Interviewer: The starting design is a 67-residue minibinder against L-ectoine synthase.

The target sequence is: MEIRSIKDITETEREVKGVGFTSFRVLLERDAMGFGLHKTVIPKGGPYRWHYENHLEACYCIKGSGIITELETGREHLIEVDTTYILNDHDDHTFEALEDVVLISVFNPPVIGKEVHNENGSYEI

The binder starts as: NEEEREEEERLIRRLVVMALVAQHKTGSYSVLVEAYRSLPTEKAKELFLQYARNLLTEKEFQEFLAQ

Modelled complex:
Amino acid sequence: MEIRSIKDITETEREVKGVGFTSFRVLLERDAMGFGLHKTVIPKGGPYRWHYENHLEACYCIKGSGIITELETGREHLIEVDTTYILNDHDDHTFEALEDVVLISVFNPPVIGKEVHNENGSYEI
Amino acid sequence: NEEEREEEERLIRRLVVMALVAQHKTGSYSVLVEAYRSLPTEKAKELFLQYARNLLTEKEFQEFLAQ
């Protein structure tokens, strides 16, 4: 049995900042649970287009509200507290945070942890 | 005023997302180009480009700019 709080992973390799969000990666591939579990903090802003093309995702909103737009159809959906959006077909989408948003995000398969850094050391930032 | 500025910015964001939907469906940048050119001020055009850069890959963004 392991206990892991956000306080335990802040300022470690499990805290990753992206464009428009901070991800607290509680469960990664190396944790061997078979899925990823993240707390995702999205300050008011956007829209953003995020691409985890190799993962299915389900994101449960615990704070705030936002708008997700399906790029295939142009349909918009309000995401608010207790709403889950389910990306079960690697769905291409945008997200705009109408206020600060917090999501609990589940990934299948789990993320490895350093998607922008490759093992060959070729990092073009 | 602040309310008018926020409304303009919201409209620009919605315009970019709608134009992105068209580009995704068709593979054409024509709607993005028309939307960009329709904007009345250079500040609005600059905001459009900022939002579009966030929503397109670098290759797509350069292809859009080449129009």
């Amino acid at each position: 049995m392991e206990i892991r709080s956000i306080k335990d992973i802040t300022e470690t390799e499990r805290e990753v900042k992206g464009v428009g969000f901070t991800s607290f990666r509680v469960l990664l591939e190396r944790d061997a649970m078979g899925f990823g579990l993240h707390k995702t903090v999205i300050p008011k802003g956007g829209p953003y287009r995020w691409h985890y093309e190799n993962h299915l995702e389900a994101c449960y909103c615990i704070k705030g509200s936002g708008i997700i737009t399906e790029l295939e159809t142009g349909r918009e959906h309000l995401i608010e507290v207790d709403t889950t959006y389910i990306l079960n077909d690697h769905d291409d989408h945008t997200f705009e945070a109408l206020e600060d948003v917090v999501l609990i995000s589940v990934f299948n398969p789990p993320v490895i942890g350093k998607e922008v850094h490759n093992e060959n050391g070729s990092y073009e930032i | 005023n602040e309310e008018e500025r926020e409304e303009e910015e919201r409209l620009i964001r919605r315009l970019v997302v709608m134009a992105l939907v068209a580009q995704h469906k068709t593979g054409s940048y024509s709607v993005l180009v028309e939307a960009y050119r329709s904007l009345p001020t250079e500040k609005a055009k600059e905001l459009f480009l900022q939002y579009a850069r966030n929503l397109l890959t670098e290759k797509e963004f350069q292809e859009f700019l080449a129009q």

How does it sit?

Designer: Structures and outcomes here are all computed, with each change judged by a predicted interface score rather than a measurement. Binder helix 1 lays V17, L20, V21 and H24 across a patch including target P47, T69 and L71, while its R13 and R14 form salt bridges with target E96 and E76, respectively. Binder L55 in helix 3 rests on target P47, Y48 and R49, and binder E60 in helix 4 pairs with that arginine.

Interviewer: The first round makes the replacement R13→A in helix 1. What happens?

Designer: Predicted affinity rises, and this becomes the running best. Alanine gives up the salt bridge to target E96 but still touches target P47. Binder V17 gains contact with target T94, and binder K25 hydrogen-bonds to the backbone of target T73, so removing the long side chain may let the helix settle differently.

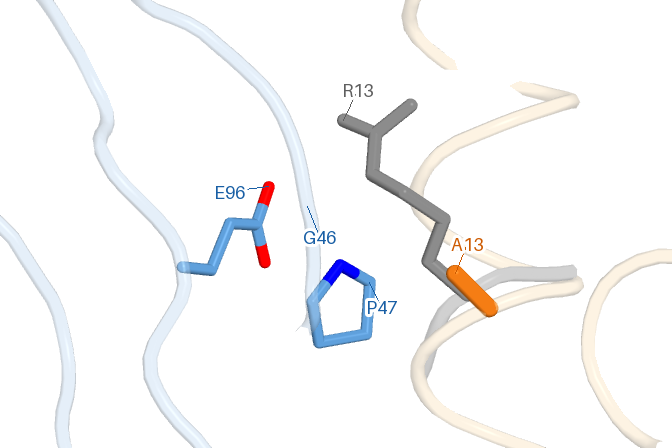
R13→A beside target G46, P47 and E96, with the old side chain gray, the new one orange and target residues blue. These views use one predicted model apiece and draw its polar contacts as dashes; only those that persist from model to model count as bonds in the text.

Interviewer: What about R10→E, M18→K and H24→Y in helix 1, with L55→I in helix 3?

Designer: The combination outperforms in silico and is carried forward. Position 10 loses a salt bridge to target E96, but also stops placing a positive charge near target K44. The larger ring of Y24 reaches target E72 as well as L71 and D92. I55 preserves leucine's contacts, and position 18 stays marginal. No single replacement can take the credit.

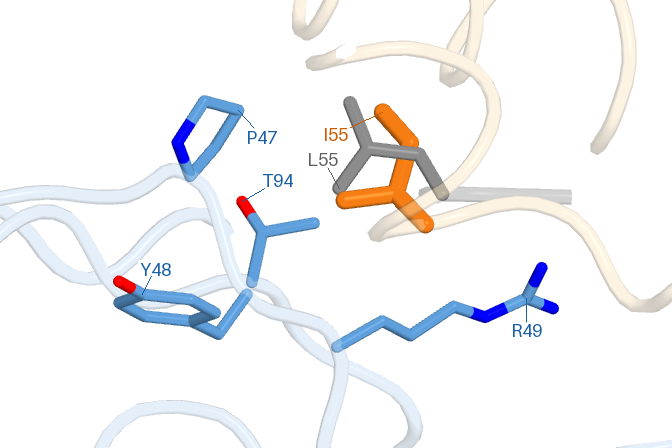
L55→I with target P47, Y48, R49 and T94.

Interviewer: And R14→E, Y24→R, K25→F and E60→Q?

Designer: The modelled interaction gets much weaker, with no reliable placement of the binder. In the running best, R14 pairs with target E76 and E96, so a glutamate there would plausibly be repelled. The tyrosine packing, the lysine's hydrogen bond and the salt bridge to target R49 are all at risk too.

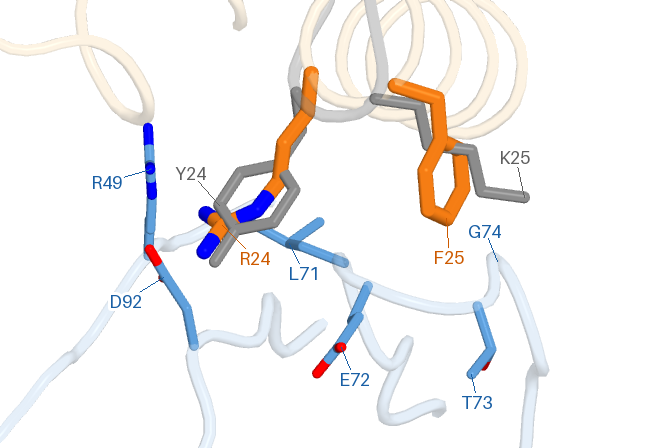
Y24→R and K25→F overlaid on the earlier pose, near target L71, E72, T73 and D92.

Interviewer: How do E6→Y, E10→A, L20→A and Y24→H fare?

Designer: They are far inferior by the score. Position 6, in the opening loop, trades its salt bridge with target K44 for simple packing, and A10 only grazes target E96. A20 no longer reaches target L71, while H24 hydrogen-bonds to target E72 but leaves D92. Thinner packing around target L71 may be part of the cost.

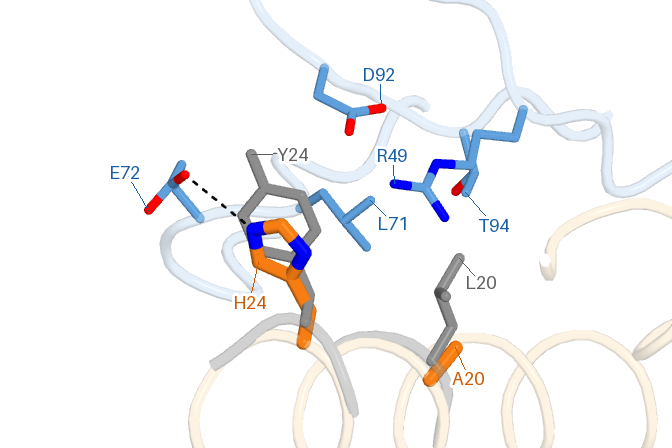
Y24→H and L20→A near target R49, L71, E72 and D92.

Interviewer: Next come R14→Y, K25→N and, in the loop after helix 3, L56→Q.

Designer: Predicted affinity falls sharply, and no dependable pose emerges. L56 only brushes target R49, so I suspect the other two. Tyrosine cannot supply arginine's charge to the target's glutamates, and asparagine may be too short to reach the backbone of target T73.

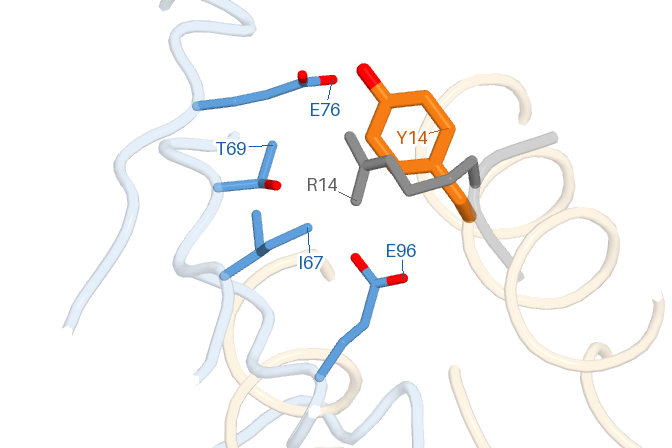
R14→Y overlaid on the earlier pose, with target I67, T69, E76 and E96.

Interviewer: What does K25→R do alone?

Designer: The score is essentially unchanged, so lysine stays. Arginine moves the hydrogen bond from the backbone of target T73 to that of E72, and binder A13 slips off target P47. Either long, positive donor seems to suit this target loop.

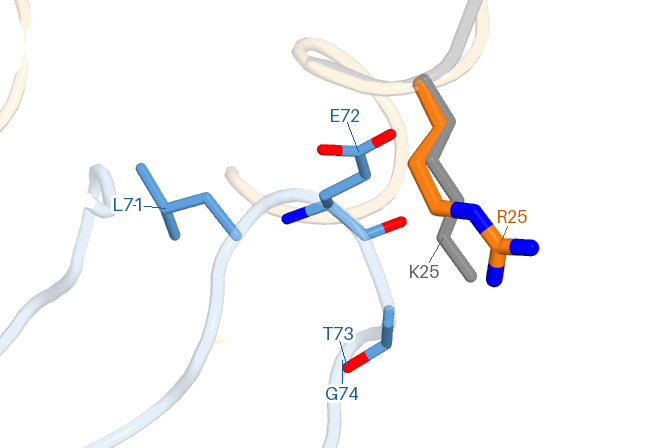
K25→R beside target L71, E72, T73 and G74.

Interviewer: And N1→G, at the binder's amino terminus?

Designer: It comes out about level with the running best and is not kept. Neither residue holds a steady contact with the target, though binder A13 again loses its packing against target P47.

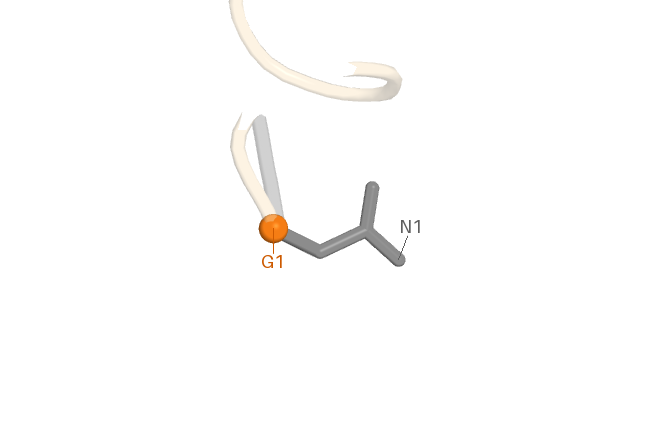
N1→G, with no target residue near enough to draw.

Interviewer: Suppose N1→G comes with E6→D and, in helix 2, L32→F?

Designer: The modelled interaction gets stronger, giving a new running best. None of the new residues steadily touches the target, and position 6 loses its salt bridge to target K44. Instead, binder R5 packs against that lysine and hydrogen-bonds to the backbone of target G45. A rearranged opening loop may be the benefit, although binder E4 now approaches the like charge of target E99, and binder A13 and V21 lose contact with target P47 and L71, respectively.

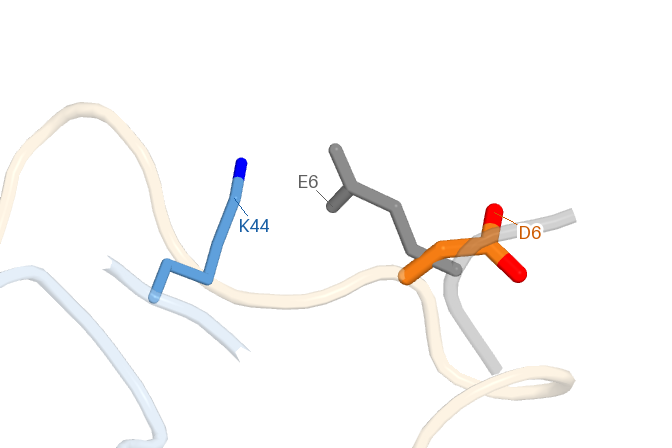
E6→D with target K44.

Interviewer: What follows from E10→R, A13→S, V21→W and, in helix 3, Y51→F?

Designer: That set underperforms in silico. S13 adds a hydrogen bond to target E96, W21 adds one to the backbone of target L71, F51 touches target G46 as well as P47, and position 10 stays against target L98. However, binder R5 loses its hold on target G45, which may outweigh those gains. Added contacts need not improve a design.

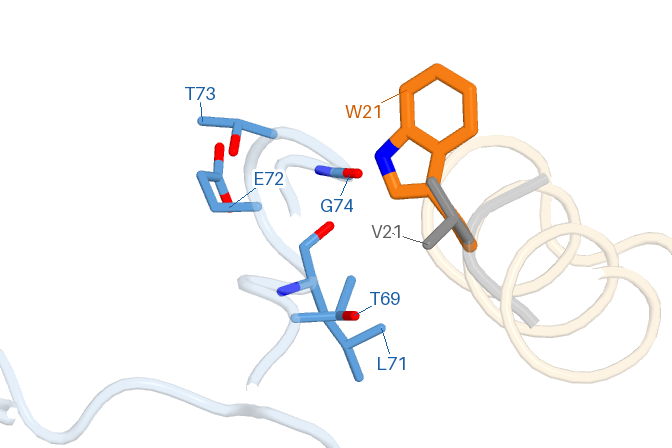
V21→W among target T69, L71, T73 and G74.

Interviewer: Then E4→D, V21→H and I55→K?

Designer: Predicted affinity drops steeply, leaving the binder's position uncertain. In the running best, I55 lies against target P47, Y48 and R49, so lysine would bring a positive charge to a packing site beside an arginine. That is a plausible cause, though the changes near target G74 and E99 could contribute.

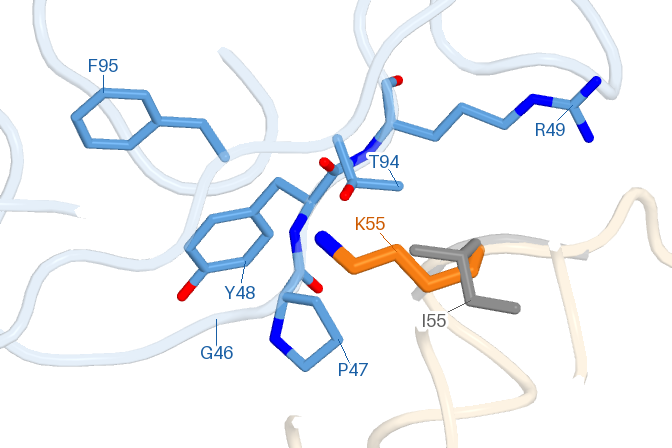
I55→K overlaid on the earlier pose, near target P47, Y48 and R49.

Interviewer: How about R14→E, K25→E, Y51→L and L56→E?

Designer: The variant is far inferior by the score and has no trustworthy pose. Position 14 would again face target E76 and E96 with their own charge, and E25 cannot donate lysine's hydrogen bond to target T73. The aromatic ring against target P47 goes too, while L56 has no steady contact to lose.

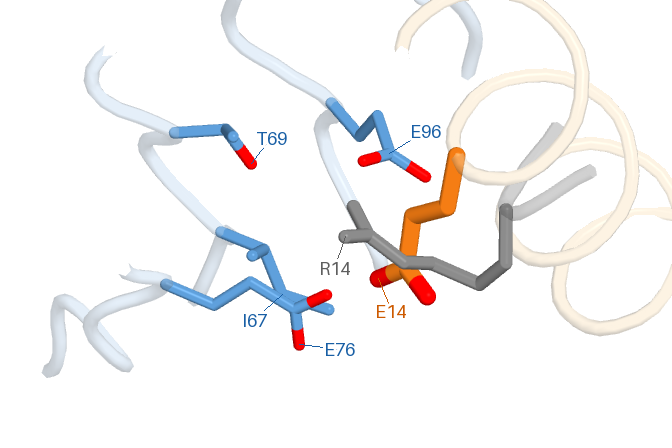
R14→E overlaid on the earlier pose, with target I67, T69, E76 and E96.

Interviewer: This round combines E4→W, N54→R, I55→Q and E60→W.

Designer: It underperforms heavily in silico, without a convincing arrangement of the complex. In the running best, N54 hydrogen-bonds to the backbone of target P47 and leans on target Y48, next to the packing of binder I55. A bulky cation followed by a polar glutamine may disrupt that fit, but the tryptophans' effects cannot be separated out.

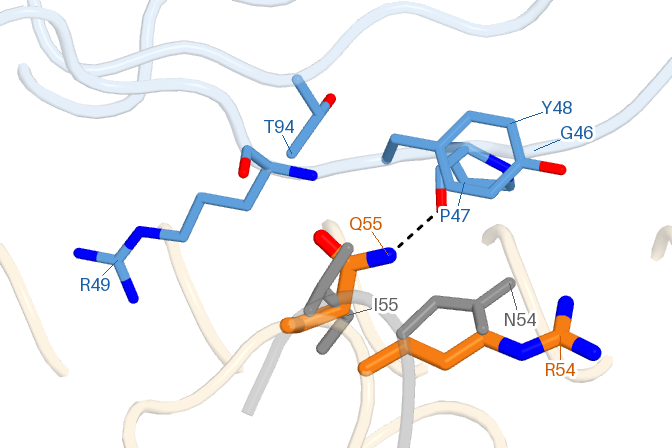
I55→Q and N54→R beside target P47, Y48 and R49.

Interviewer: What of E4→Q, R5→Y, E10→V and Y24→N?

Designer: The modelled interaction weakens greatly. R5 hydrogen-bonds to the backbones of target G45, G46 and L98, whereas Y5 merely rests on that leucine. N24 swaps the ring's broad packing for a hydrogen bond to the backbone of target L71, and binder K25 lets go of target T73. Neither Q4 nor V10 makes steady contact. Both ends of the interface appear to loosen.

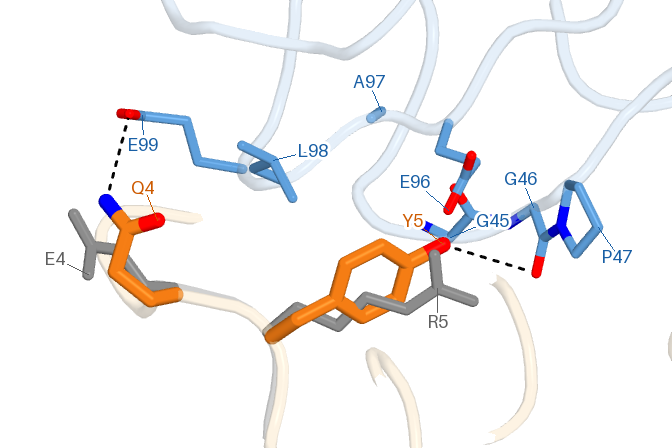
R5→Y and E4→Q near target G45, G46, L98 and E99.

Interviewer: And L11→M, L20→M and Q23→H, all in helix 1?

Designer: Predicted affinity holds about steady, and the running best stands. Positions 11 and 23 have no lasting target contact before or after. M20 leaves target R49 but keeps L71, suggesting that another sizeable hydrophobic residue can serve there. Binder V16 and V17 pick up target P47 and E96, respectively.

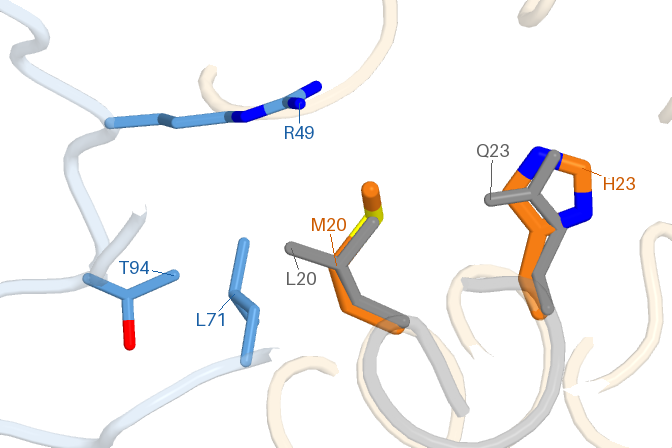
L20→M and Q23→H with target R49, L71 and T94.

Interviewer: Where do V17→T, Y24→H and Y51→H lead?

Designer: To a large fall in predicted affinity. The more polar T17 keeps target T69 but loses P47, and H24 retains only target L71. H51 gains a hydrogen bond to the backbone of target G46, while binder R5 loses its bond to target G45. The new polar contact seems a poor exchange for the lost packing.

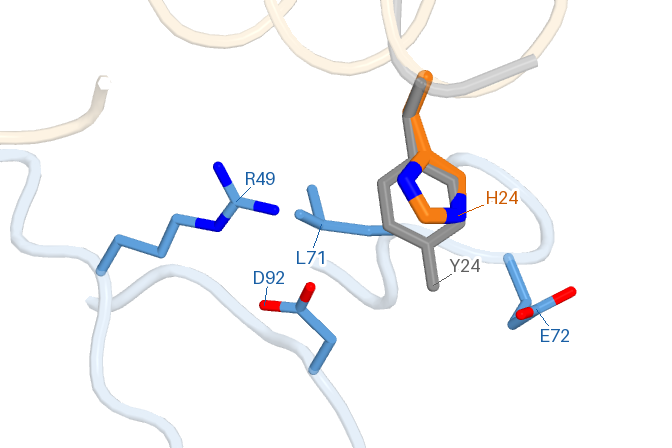
Y24→H near target R49, L71, E72 and D92.

Interviewer: What does Q50→A in helix 3 do?

Designer: It roughly ties by the score and is not adopted. Neither side chain steadily engages the target, which probably explains the indifference.

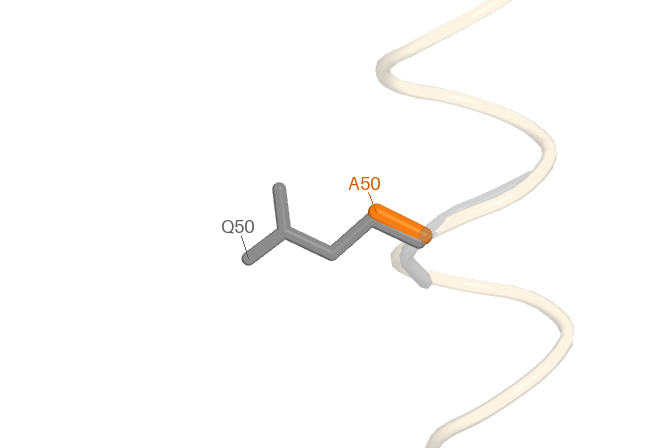
Q50→A, with no target residue within drawing range.

Interviewer: Now take E4→D, K18→D and V21→A.

Designer: Together they underperform by a wide margin in silico. D18 puts a negative charge near target E76, and the small A21 only skims target L71 and G74. D4 escapes the like charge of target E99, but binder R5 comes away from target K44 and G45. Repulsion and lost packing may both matter.

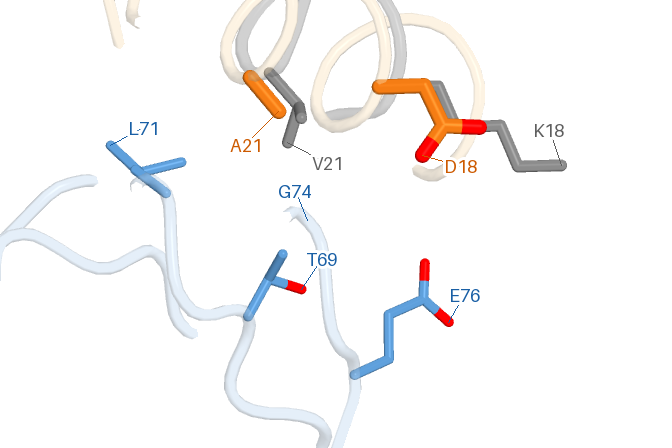
V21→A and K18→D beside target T69, L71, G74 and E76.

Interviewer: What about E3→M, V17→W and Y24→H?

Designer: The modelled interaction becomes far weaker, and the binder cannot be placed with confidence. V17 fits against target P47 and T69, where tryptophan may simply be too large. Histidine also removes the tyrosine packing at position 24. E3 bonds to target K44 through its own backbone, so that side chain's role is less clear.

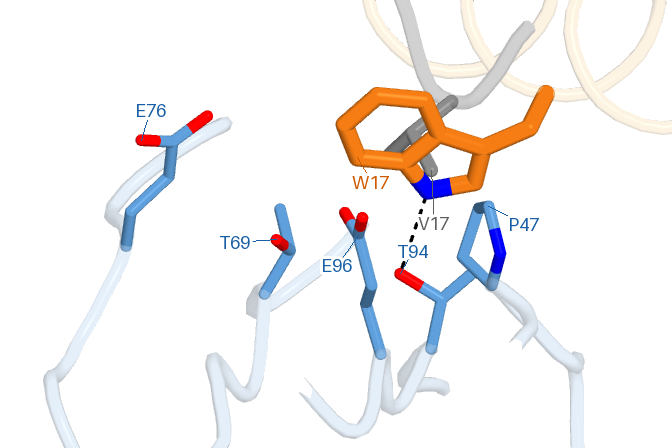
V17→W among target P47, T69, T94 and E96.

Interviewer: And E60→K alone, in helix 4?

Designer: It is far inferior by the score, with no reliable pose. E60 only grazes target R49 in the running best, so the contacts do not explain so large an effect. The two form a salt bridge in earlier designs, however, and lysine may introduce repulsion.

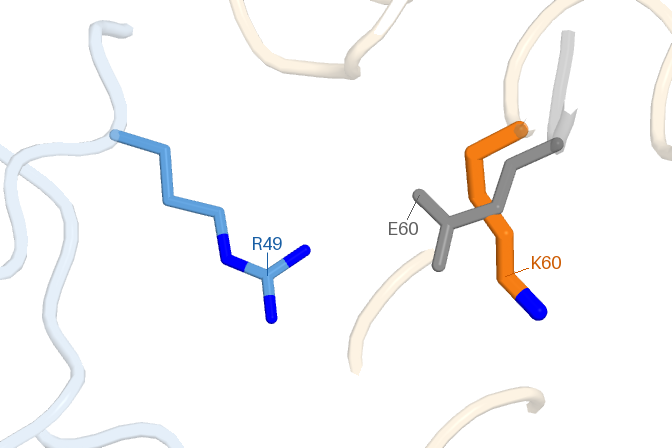
E60→K overlaid on the earlier pose, with target R49.

Interviewer: Which design is best overall?

Designer: The one from round eight, which is far superior to the start by the score and has a confidently predicted interface. It carries N1→G, E6→D, R10→E, R13→A, M18→K, H24→Y, L32→F and L55→I.

Its sequence is: GEEERDEEEELIARLVVKALVAQYKTGSYSVFVEAYRSLPTEKAKELFLQYARNILTEKEFQEFLAQ

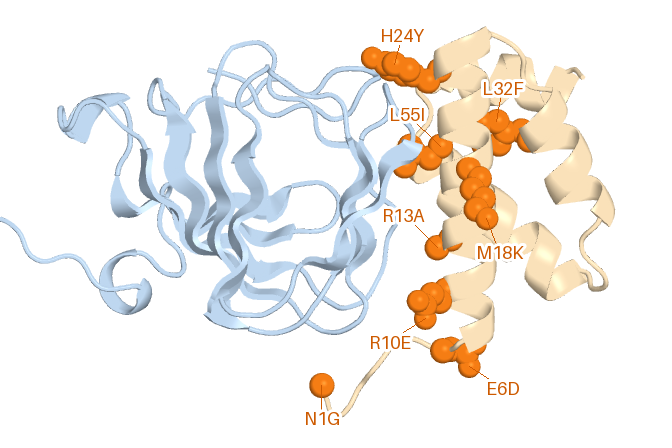
The whole final complex, with the target pale blue, the binder pale orange and side chains that differ from the start as orange spheres.

Interviewer: So what does this target want from a binder?

Designer: The predictions favor a helix with arginine at 14 facing target E76 and E96, a compact hydrophobic residue at 17 against target P47 and T69, leucine or methionine at 20, and valine at 21. Along the target loop from L71 to G74, they favor tyrosine at 24 and lysine or arginine at 25. Binder R5 holds the backbone around target G45, while binder Y51, N54 and a hydrophobic residue at 55 cover target P47 to R49.

Most of those preferences are inferred from grouped replacements. Single replacements support alanine over arginine at 13, glutamate over lysine at 60, and some freedom at 1 and 50. The predictions argue against acids at 14 and 18, lysine at 55 or 60, great bulk at 17, and trading established packing for an extra hydrogen bond.